Paired mutations in a nanobody against a bacterial VapC family toxin

The target is a type II toxin-antitoxin system VapC family toxin from Bacteria; the sequence may be one domain of it.

Target sequence: MPEIFVDTVAWIALVNTRDSLHEKAKEVFANLRRRNYQFVTTEFVFLEFANALSAPDFRAKAAIFIEGLRKSAEIEIIPASSELFRLGFELYKNRSDKEWSIVDCISFIVMEEMKISEAFTEDHHFEQAGFIKLL

Starting nanobody, numbered sequentially along the chain: QVQLVESGGGLVQAGGSLRLSCAASGFTASNYLTAWYRQAPGKEREWVAAIIPRDGSTRYADSVKGRFTISRDNAKNTVYLQMNSLKPEDTAVYYCNVFGIDDDLELYDYWGQGTQVTVSA

This is the structural model for those sequences.
């Protein structure tokens, strides 16, 4: 079963019909689902997602979206842990030449540990880290 | 197939009341987040009220708390917005929205056509 890592920007694009990437994200997501991909993400990504959608006009939708994803066998959600934070923070600290957020660094750690080469994102930082972006 | 139809809008004087209805067909609305939004001329669409599907609890924007009540009739598959103590600032097109994601990861984000509410001074 092929695996893809899903970044914050892709979740936002899927849930928000007014996002400029919404239609493209829907098309990519549907295509990957038809190809039986396993979608991998983290609780750190969900934290970033929920923070971005904190306003009252989107908060309830964000909560329902996360709860729906948690119920699906197609979505693997890696729990937040002190170990993942530590590993991501070491990468963050050691790459002072990059603009990678700590959430990006944690995502890169997860992708390397699980041998995932593809990321559902438009964020060029994933390409800089050696991954293939699909958004 | 899936359809949301708003009704009950109209012209009313300040201090008056209106009850908006949103009739749903093609799905069971009580399984989803049901909300009212409004858009005044030249403004961004804003959230007004919602019913949370899990426990049926309600939420309101600060600008309408105490004046508006959202409710649902599951037998009629219809959501209501009771609007009391109306102000000219409440003048807008009111939209019903249904939002959810099912076990098959299908995203439901449906909007009605809107119903005009005009509150005269």

Structures and outcomes alike are computed by a predictive model, and no experiment has tested them.

Trial 1 makes F99S/L105H, both in CDR3. The pair is predicted to be severely damaging, and the starting design remains the incumbent. In the incumbent, F99 rests against the target's V15, K61 and I64, while L105 sits among the target's F29, R33, S72, E74 and I75. The variant has no reliable modelled placement, so its new contacts cannot be read. A likely reason is that both mutations put polar side chains where hydrophobic ones were buried.

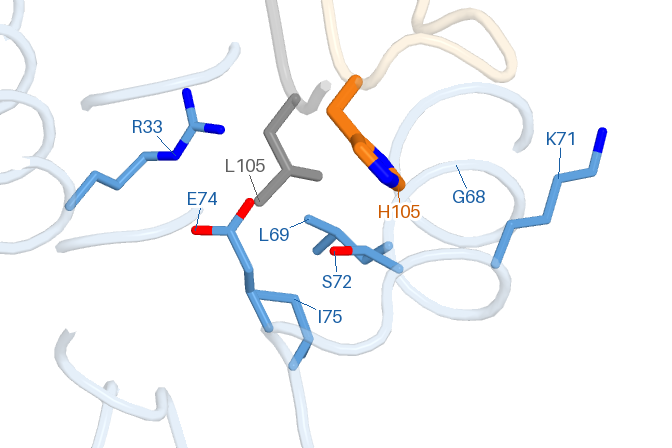
L105H laid onto the earlier design's pose, with the old side chain in gray, the new one in orange and the target's R33, G68, L69, K71, S72, E74 and I75 in blue. Here and below, any dashes link polar atoms that lie close in one sampled model; only those that persist from model to model count as bonds in the text.

Trial 2 pairs L33V in CDR1 with D109Y in CDR3. Computed binding goes down sharply, and the incumbent stays. L33 packs against the target's A60, K61 and I64; D109 hydrogen-bonds to the target's T17 and forms a salt bridge with its K61. The variant's placement is again too uncertain to interpret. Tyrosine cannot replace the acidic partner of K61, which may contribute, but the smaller V33 is not excluded as a cause.

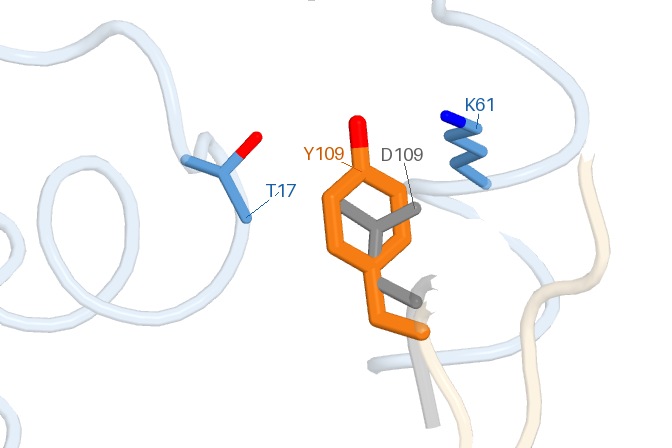
D109Y laid onto the earlier design's pose, with the target's T17 and K61.

Trial 3 combines L33T in CDR1 with R54N in CDR2. The variant is expected to be a weaker binder, and the incumbent is kept. T33 only grazes the target's A60 and I64, and N54 has no lasting contact where R54 had a salt bridge with the target's E67. D109 also loses its contacts with the target's T17 and K61, while I52, F99 and I101 gain some hydrophobic contact. The loss of charge pairing plausibly outweighs those gains, though the two mutations are not separated.

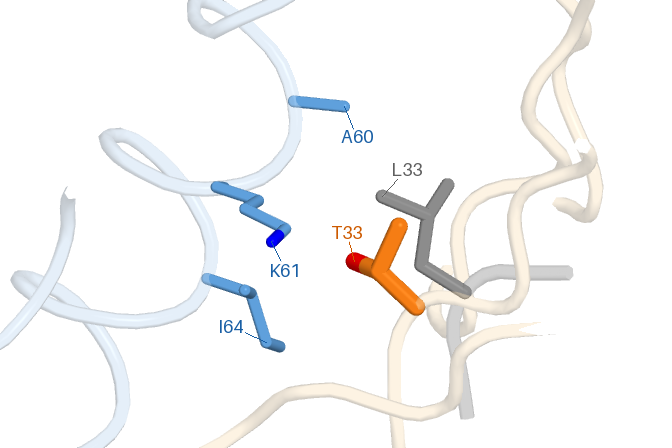
L33T, with the target's A60, K61 and I64.

Trial 4 introduces D103S/E106R in CDR3. The pair is predicted to be advantageous, and it becomes the new incumbent. D103 merely skirted the target's K71 and S72; S103 makes a hydrogen bond to S72 through its backbone. R106 lies near the target's R33, a like charge that should not help in itself. Elsewhere, F99 reaches the target's F65, I101 reaches F29, and the backbone of L105 bonds to R33, while L33 and F99 lose I64 and D109 loses its bond to T17. The new contacts around CDR3 may account for the gain, but neither mutation can be credited alone.

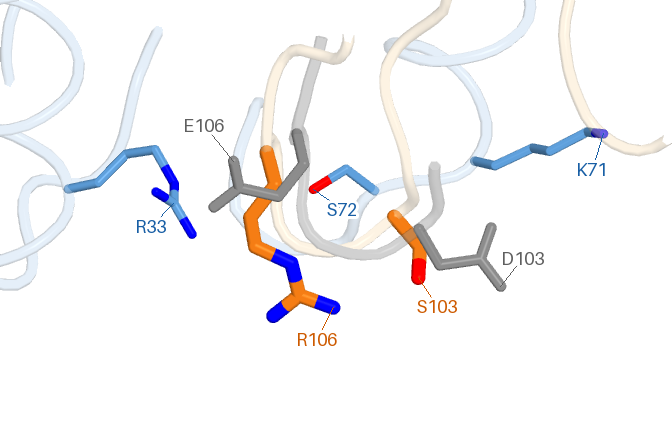
D103S and E106R, with the target's R33, K71 and S72.

Trial 5 adds P53I in CDR2 and D104S in CDR3. Computed binding goes up again, and this variant, which also carries S103 and R106, is the next incumbent. P53 had packed against the target's I64, whereas I53 makes no steady contact. S104 keeps the backbone hydrogen bond to the target's R33 that D104 made. Y37 now hydrogen-bonds to the target's K61, and L105 gains L69. These shifts accompany the improvement, but the contacts do not show which mutation drives it.

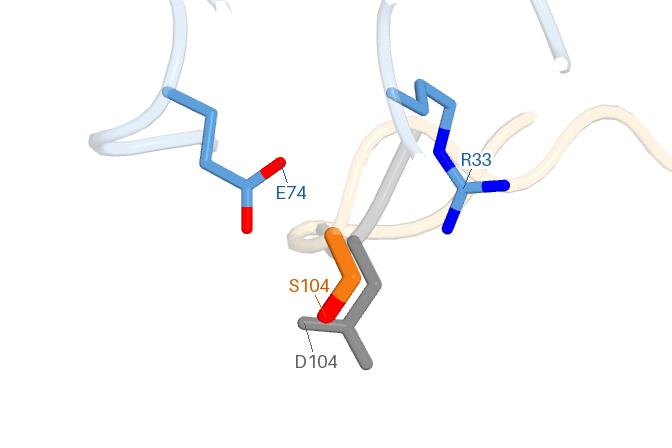
D104S, with the target's R33 and E74.

Trial 6 tests L33F in CDR1 with L107I in CDR3. The result is a much weaker predicted binder, so the incumbent stands. F33 still covers the target's A60, K61 and I64. I107 keeps the target's F65, gives up K26 and gains L14 and F29. Y37 loses its hydrogen bond to K61, I101 loses F29 and L105 loses R33. The larger phenylalanine may disturb its surroundings, but I107 could equally be involved.

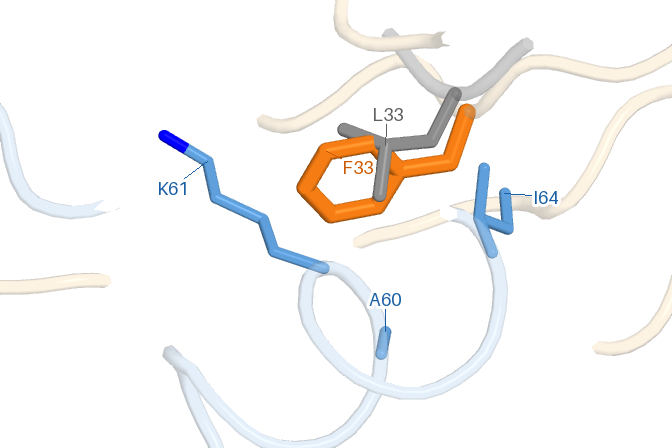
L33F, with the target's A60, K61 and I64.

Trial 7 makes S103T/L105H in CDR3. This is predicted to be strongly damaging, and the incumbent is retained. T103 preserves the backbone hydrogen bond to the target's S72. H105 keeps its contacts with F29, R33, F39 and I75, drops L69 and S72, and gains a hydrogen bond to E74. That bond apparently does not repay the cost of placing a polar ring in a largely hydrophobic pocket, although S103T was changed too.

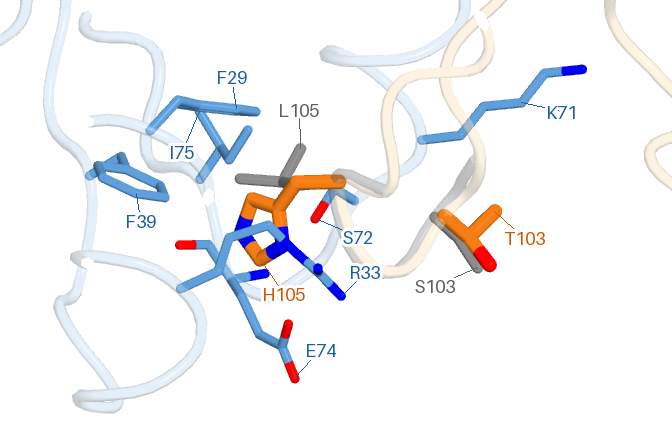
S103T and L105H, with the target's F29, R33, F39, K71, S72, E74 and I75.

Trial 8 joins I101L to L105H, again in CDR3. Much weaker binding is predicted, and the incumbent does not change. I101 had packed against the target's F29, F65 and G68, beside the pocket that L105 fills. No dependable placement emerges for the variant. Since I101L keeps a hydrophobic side chain, the polar histidine is the likelier problem, but this pair alone cannot prove it.

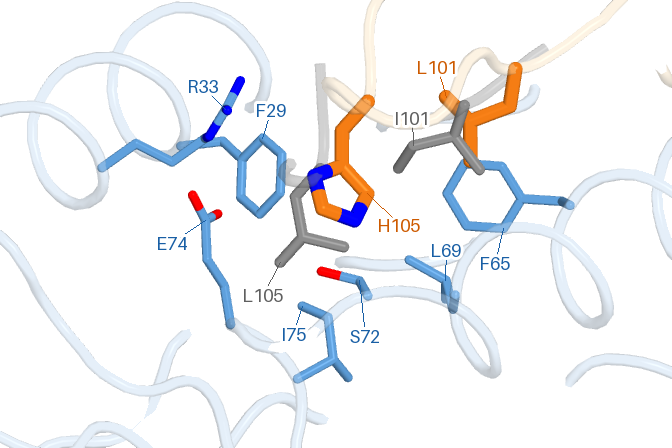
I101L and L105H, with the target's F29, R33, F65, L69, S72, E74 and I75.

Trial 9 sets L33T in CDR1 beside L107E in CDR3. The pair is predicted to be highly damaging, leaving the incumbent in place. Before the change, L33 packs on the target's A60, K61 and I64, and L107 on its K26 and F65. The modelled variant cannot be placed with confidence. E107 might attract K26, but a charged group against F65 is a poor match, and T33 also gives up hydrophobic surface.

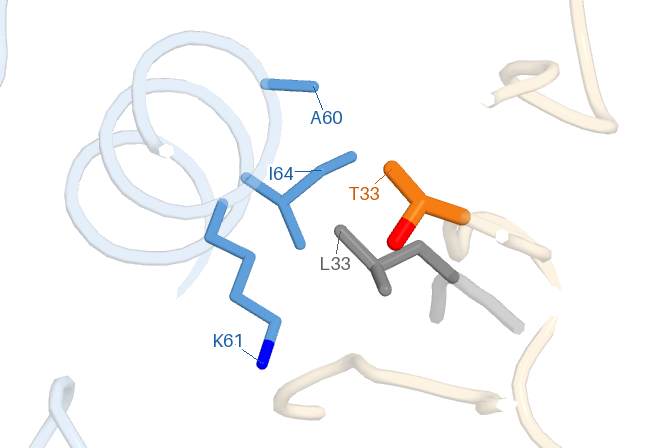
L33T, with the target's A60, K61 and I64.

Trial 10 makes R59A in CDR2 and I101L in CDR3. Together they are predicted to be tolerated, with binding essentially unchanged; the incumbent is not replaced. R59 had only brushed the target's A60, and A59 has no steady contact. L101 trades the target's F29 for L69 while keeping F65 and G68, and N31 gains a hydrogen bond to E67. Leucine and isoleucine are similar in size and greasiness, which fits the neutral result.

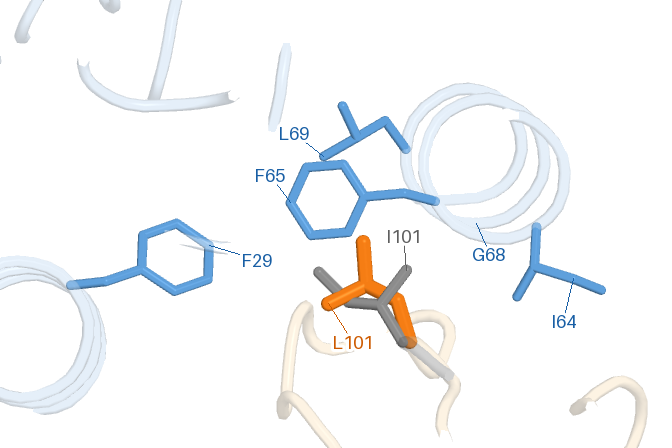
I101L, with the target's F29, I64, F65, G68 and L69.

Trial 11 brings F99L/D102G into CDR3. Computed binding drops steeply, and the incumbent holds. F99 packs against the target's V15, K61, I64 and F65; L99 retains only K61. G102, like D102, touches the target lightly. N97 loses its hydrogen bond to K61, and L105 loses L69. The smaller, non-aromatic leucine probably fills this site less well, though a part for D102G remains possible.

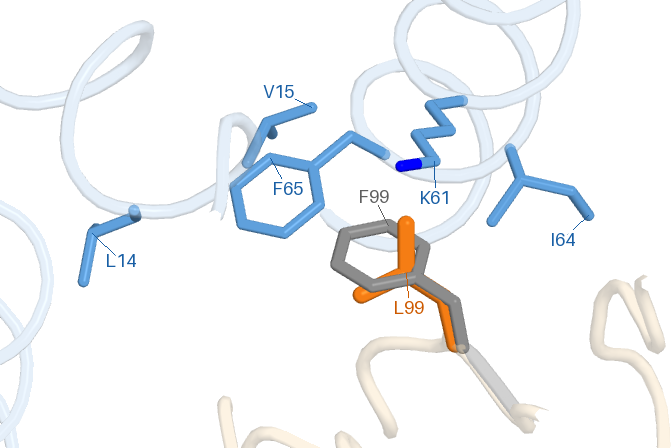
F99L, with the target's L14, V15, K61, I64 and F65.

Trial 12 pairs L33A in CDR1 with D109N in CDR3. A much weaker binder is expected, and the incumbent carries on. A33 makes only slight contact with the target's A60 and I64. D109 had a hydrogen bond to the target's H22, while N109 just grazes T17. Y37 also loses its bond to K61, and L105 loses R33. Alanine's small side chain leaves less to bury, a plausible part of the loss alongside the change at 109.

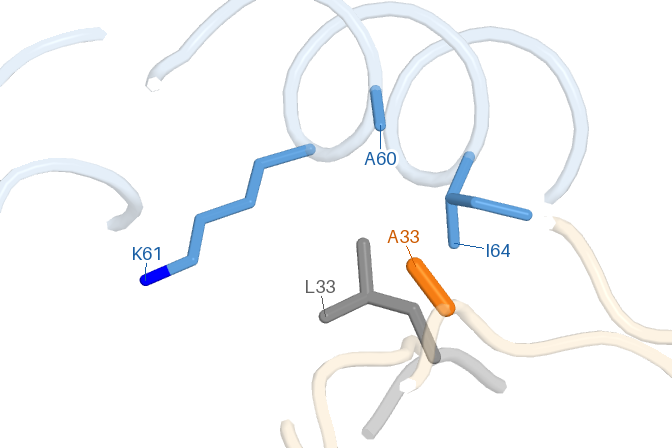
L33A, with the target's A60, K61 and I64.

Trial 13 changes R59V in CDR2 and F99K in CDR3. The prediction is strongly unfavorable, and the incumbent stays. R59 contributes little beyond a light touch on the target's A60, whereas F99 is buried against V15, K61, I64 and F65. The variant's pose is unreliable. Lysine would bring a positive charge towards K61 and a hydrophobic patch, which may explain much of the damage.

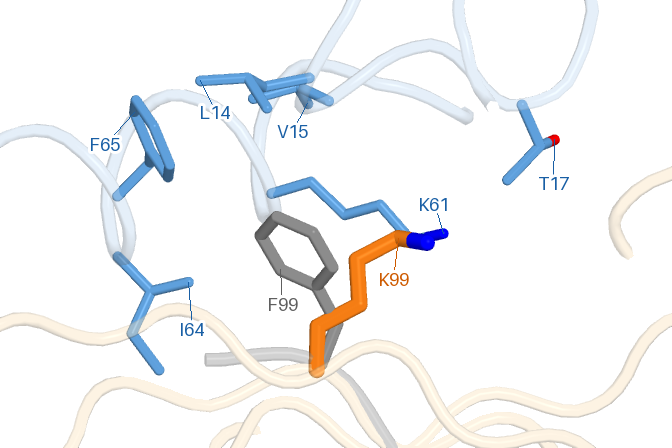
F99K laid onto the earlier design's pose, with the target's L14, V15, T17, K61, I64 and F65.

Trial 14 makes L105D/D109S in CDR3. Predicted binding is far weaker, and the incumbent is unchanged. L105 lies among the target's F29, R33, F39, L69, S72, E74 and I75, and D109 bonds to H22. No trustworthy pose is available for the variant. An acidic side chain amid hydrophobic residues and near E74 is a probable liability, with the loss of D109 a second candidate.

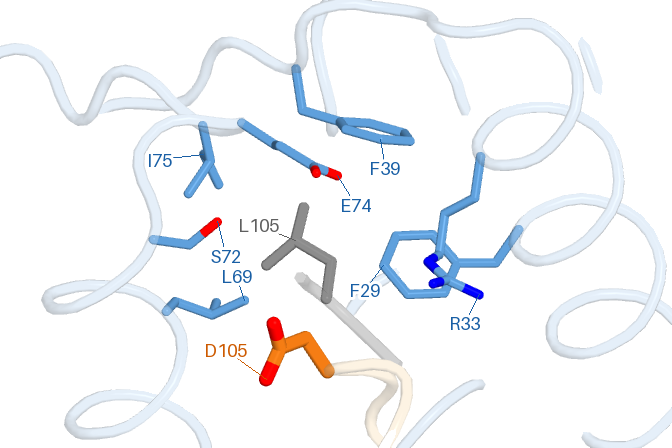
L105D, with the variant laid onto the earlier design's pose and the target's F29, R33, F39, L69, S72, E74 and I75.

Trial 15 places phenylalanine at two sites, L33F in CDR1 and L105F in CDR3. The pair is predicted to be severely damaging, so the incumbent remains. F105 keeps every listed contact of L105, including the backbone bond to the target's R33, while F33 loses I64. I101 gains L69 and L107 gains F29, but Y37 and N97 both lose their bonds to K61, and S103 loses its backbone bond to S72. Added bulk may displace these polar contacts; which phenylalanine matters more is unclear.

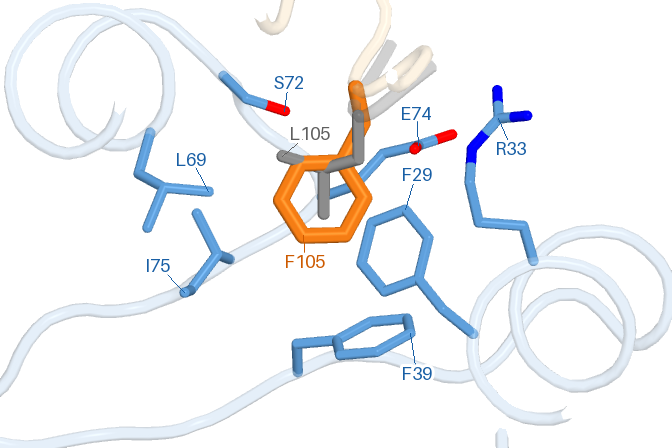
L105F, with the target's F29, R33, F39, L69, S72, E74 and I75.

Trial 16 combines L33F in CDR1 with S104P in CDR3. Computed binding falls heavily, and the incumbent is kept. F33 now packs only on the target's K61. P104 retains the backbone bond to R33 and adds contact with E74. N31 gains a bond to the backbone of I64 and I101 gains L69, yet Y37, N97 and S103 lose the same hydrogen bonds as in trial 15. The bulk of F33 is one possible cause, and the rigid proline another.

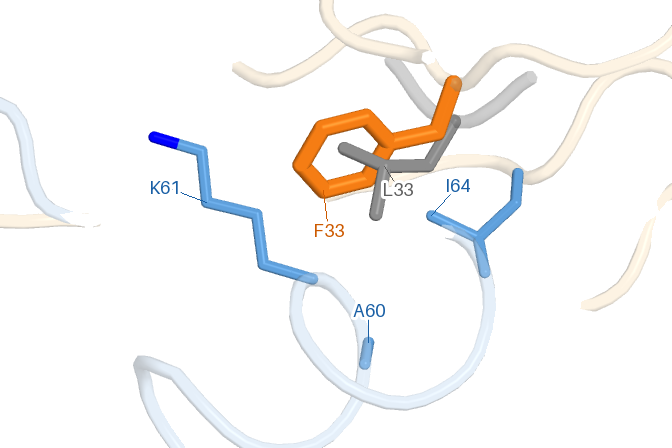
L33F, with the target's A60, K61 and I64.

Trial 17 tests R54Y in CDR2 with S104R in CDR3. The pair is predicted to be tolerated, with no meaningful change, and the incumbent is not replaced. R54 had come to lie near the target's K71, a like charge; Y54 lightly touches I64 instead. R104 keeps the backbone bond to R33, while R106 moves close to R33. Relief of one repulsion may offset the appearance of another.

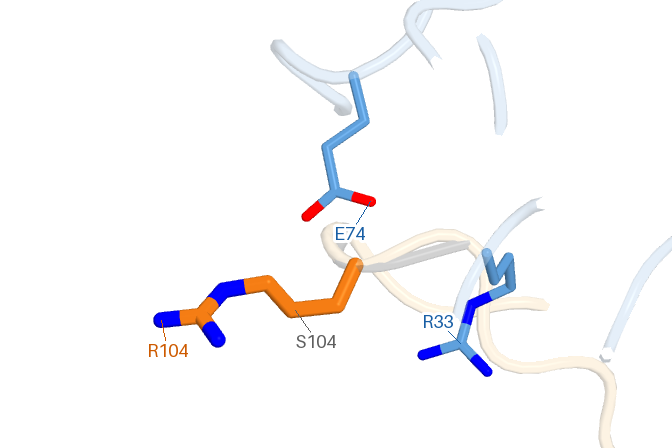
S104R, with the target's R33 and E74.

Trial 18 makes I101M/S104G in CDR3. This is expected to be a weaker binder, and the incumbent stays. M101 keeps the target's F29, F65 and G68, and G104 keeps the backbone bond to R33. S103 gains contact with K71, and R106 again nears R33. The contacts do not explain the loss; the greater flexibility of methionine and glycine is one possibility.

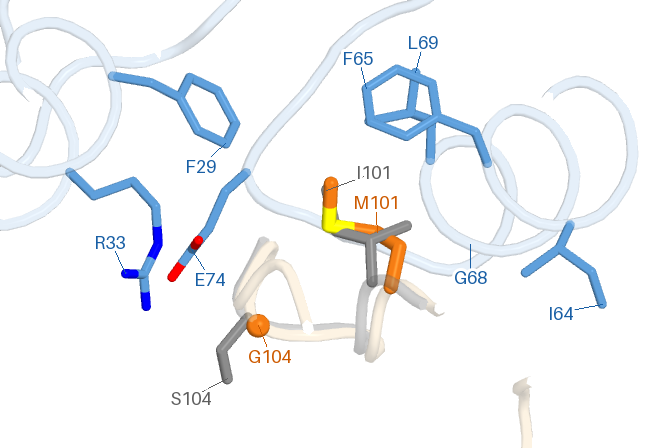
I101M and S104G, with the target's F29, R33, I64, F65, G68, L69 and E74.

The overall best is therefore the incumbent from trial 5, which carries P53I, D103S, D104S and E106R and is predicted to bind much more strongly than the starting nanobody.

Final nanobody: QVQLVESGGGLVQAGGSLRLSCAASGFTASNYLTAWYRQAPGKEREWVAAIIIRDGSTRYADSVKGRFTISRDNAKNTVYLQMNSLKPEDTAVYYCNVFGIDSSLRLYDYWGQGTQVTVSA

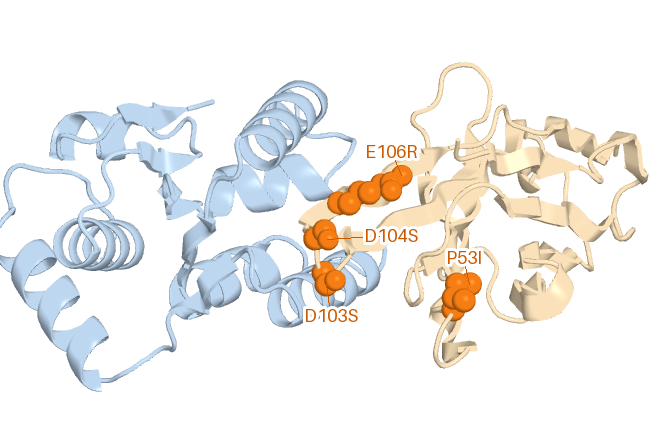
The whole final complex, with the target in pale blue, the binder in pale orange and the side chains that differ from the start as orange spheres.

The predictions favor a binder that presents a hydrophobic surface to this target, framed by a few polar contacts. At position 105, leucine suits the pocket formed by the target's F29, F39, L69 and I75; histidine, aspartate and phenylalanine all appear only in much weaker variants. At 33, leucine suits A60, K61 and I64, and every valine, threonine, alanine or phenylalanine variant fares worse. At 99, phenylalanine is favored over serine, leucine and lysine, and at 107 leucine over isoleucine and glutamate. All these mutations came in pairs, so the strength of each preference is uncertain. Position 101 needs a hydrophobic side chain but accepts leucine as well as isoleucine; methionine is doubtful.

Among the polar positions, aspartate at 109 is worth keeping, since tyrosine, asparagine and serine there all occur in losing pairs. Serine at 103 and 104 belongs to the improved designs, with backbone bonds to the target's S72 and R33; arginine at 104 is tolerated, while proline and glycine are suspect. Y37 and N97, which bond to the target's K61, were never varied, but several losing variants lack those bonds. Positions 54 and 59 look more permissive, given the neutral R54Y and R59A pairs. What to avoid, on these predictions, is polar or charged side chains in the hydrophobic pockets, and extra bulk at 33 or 105 even where most contacts appear to survive.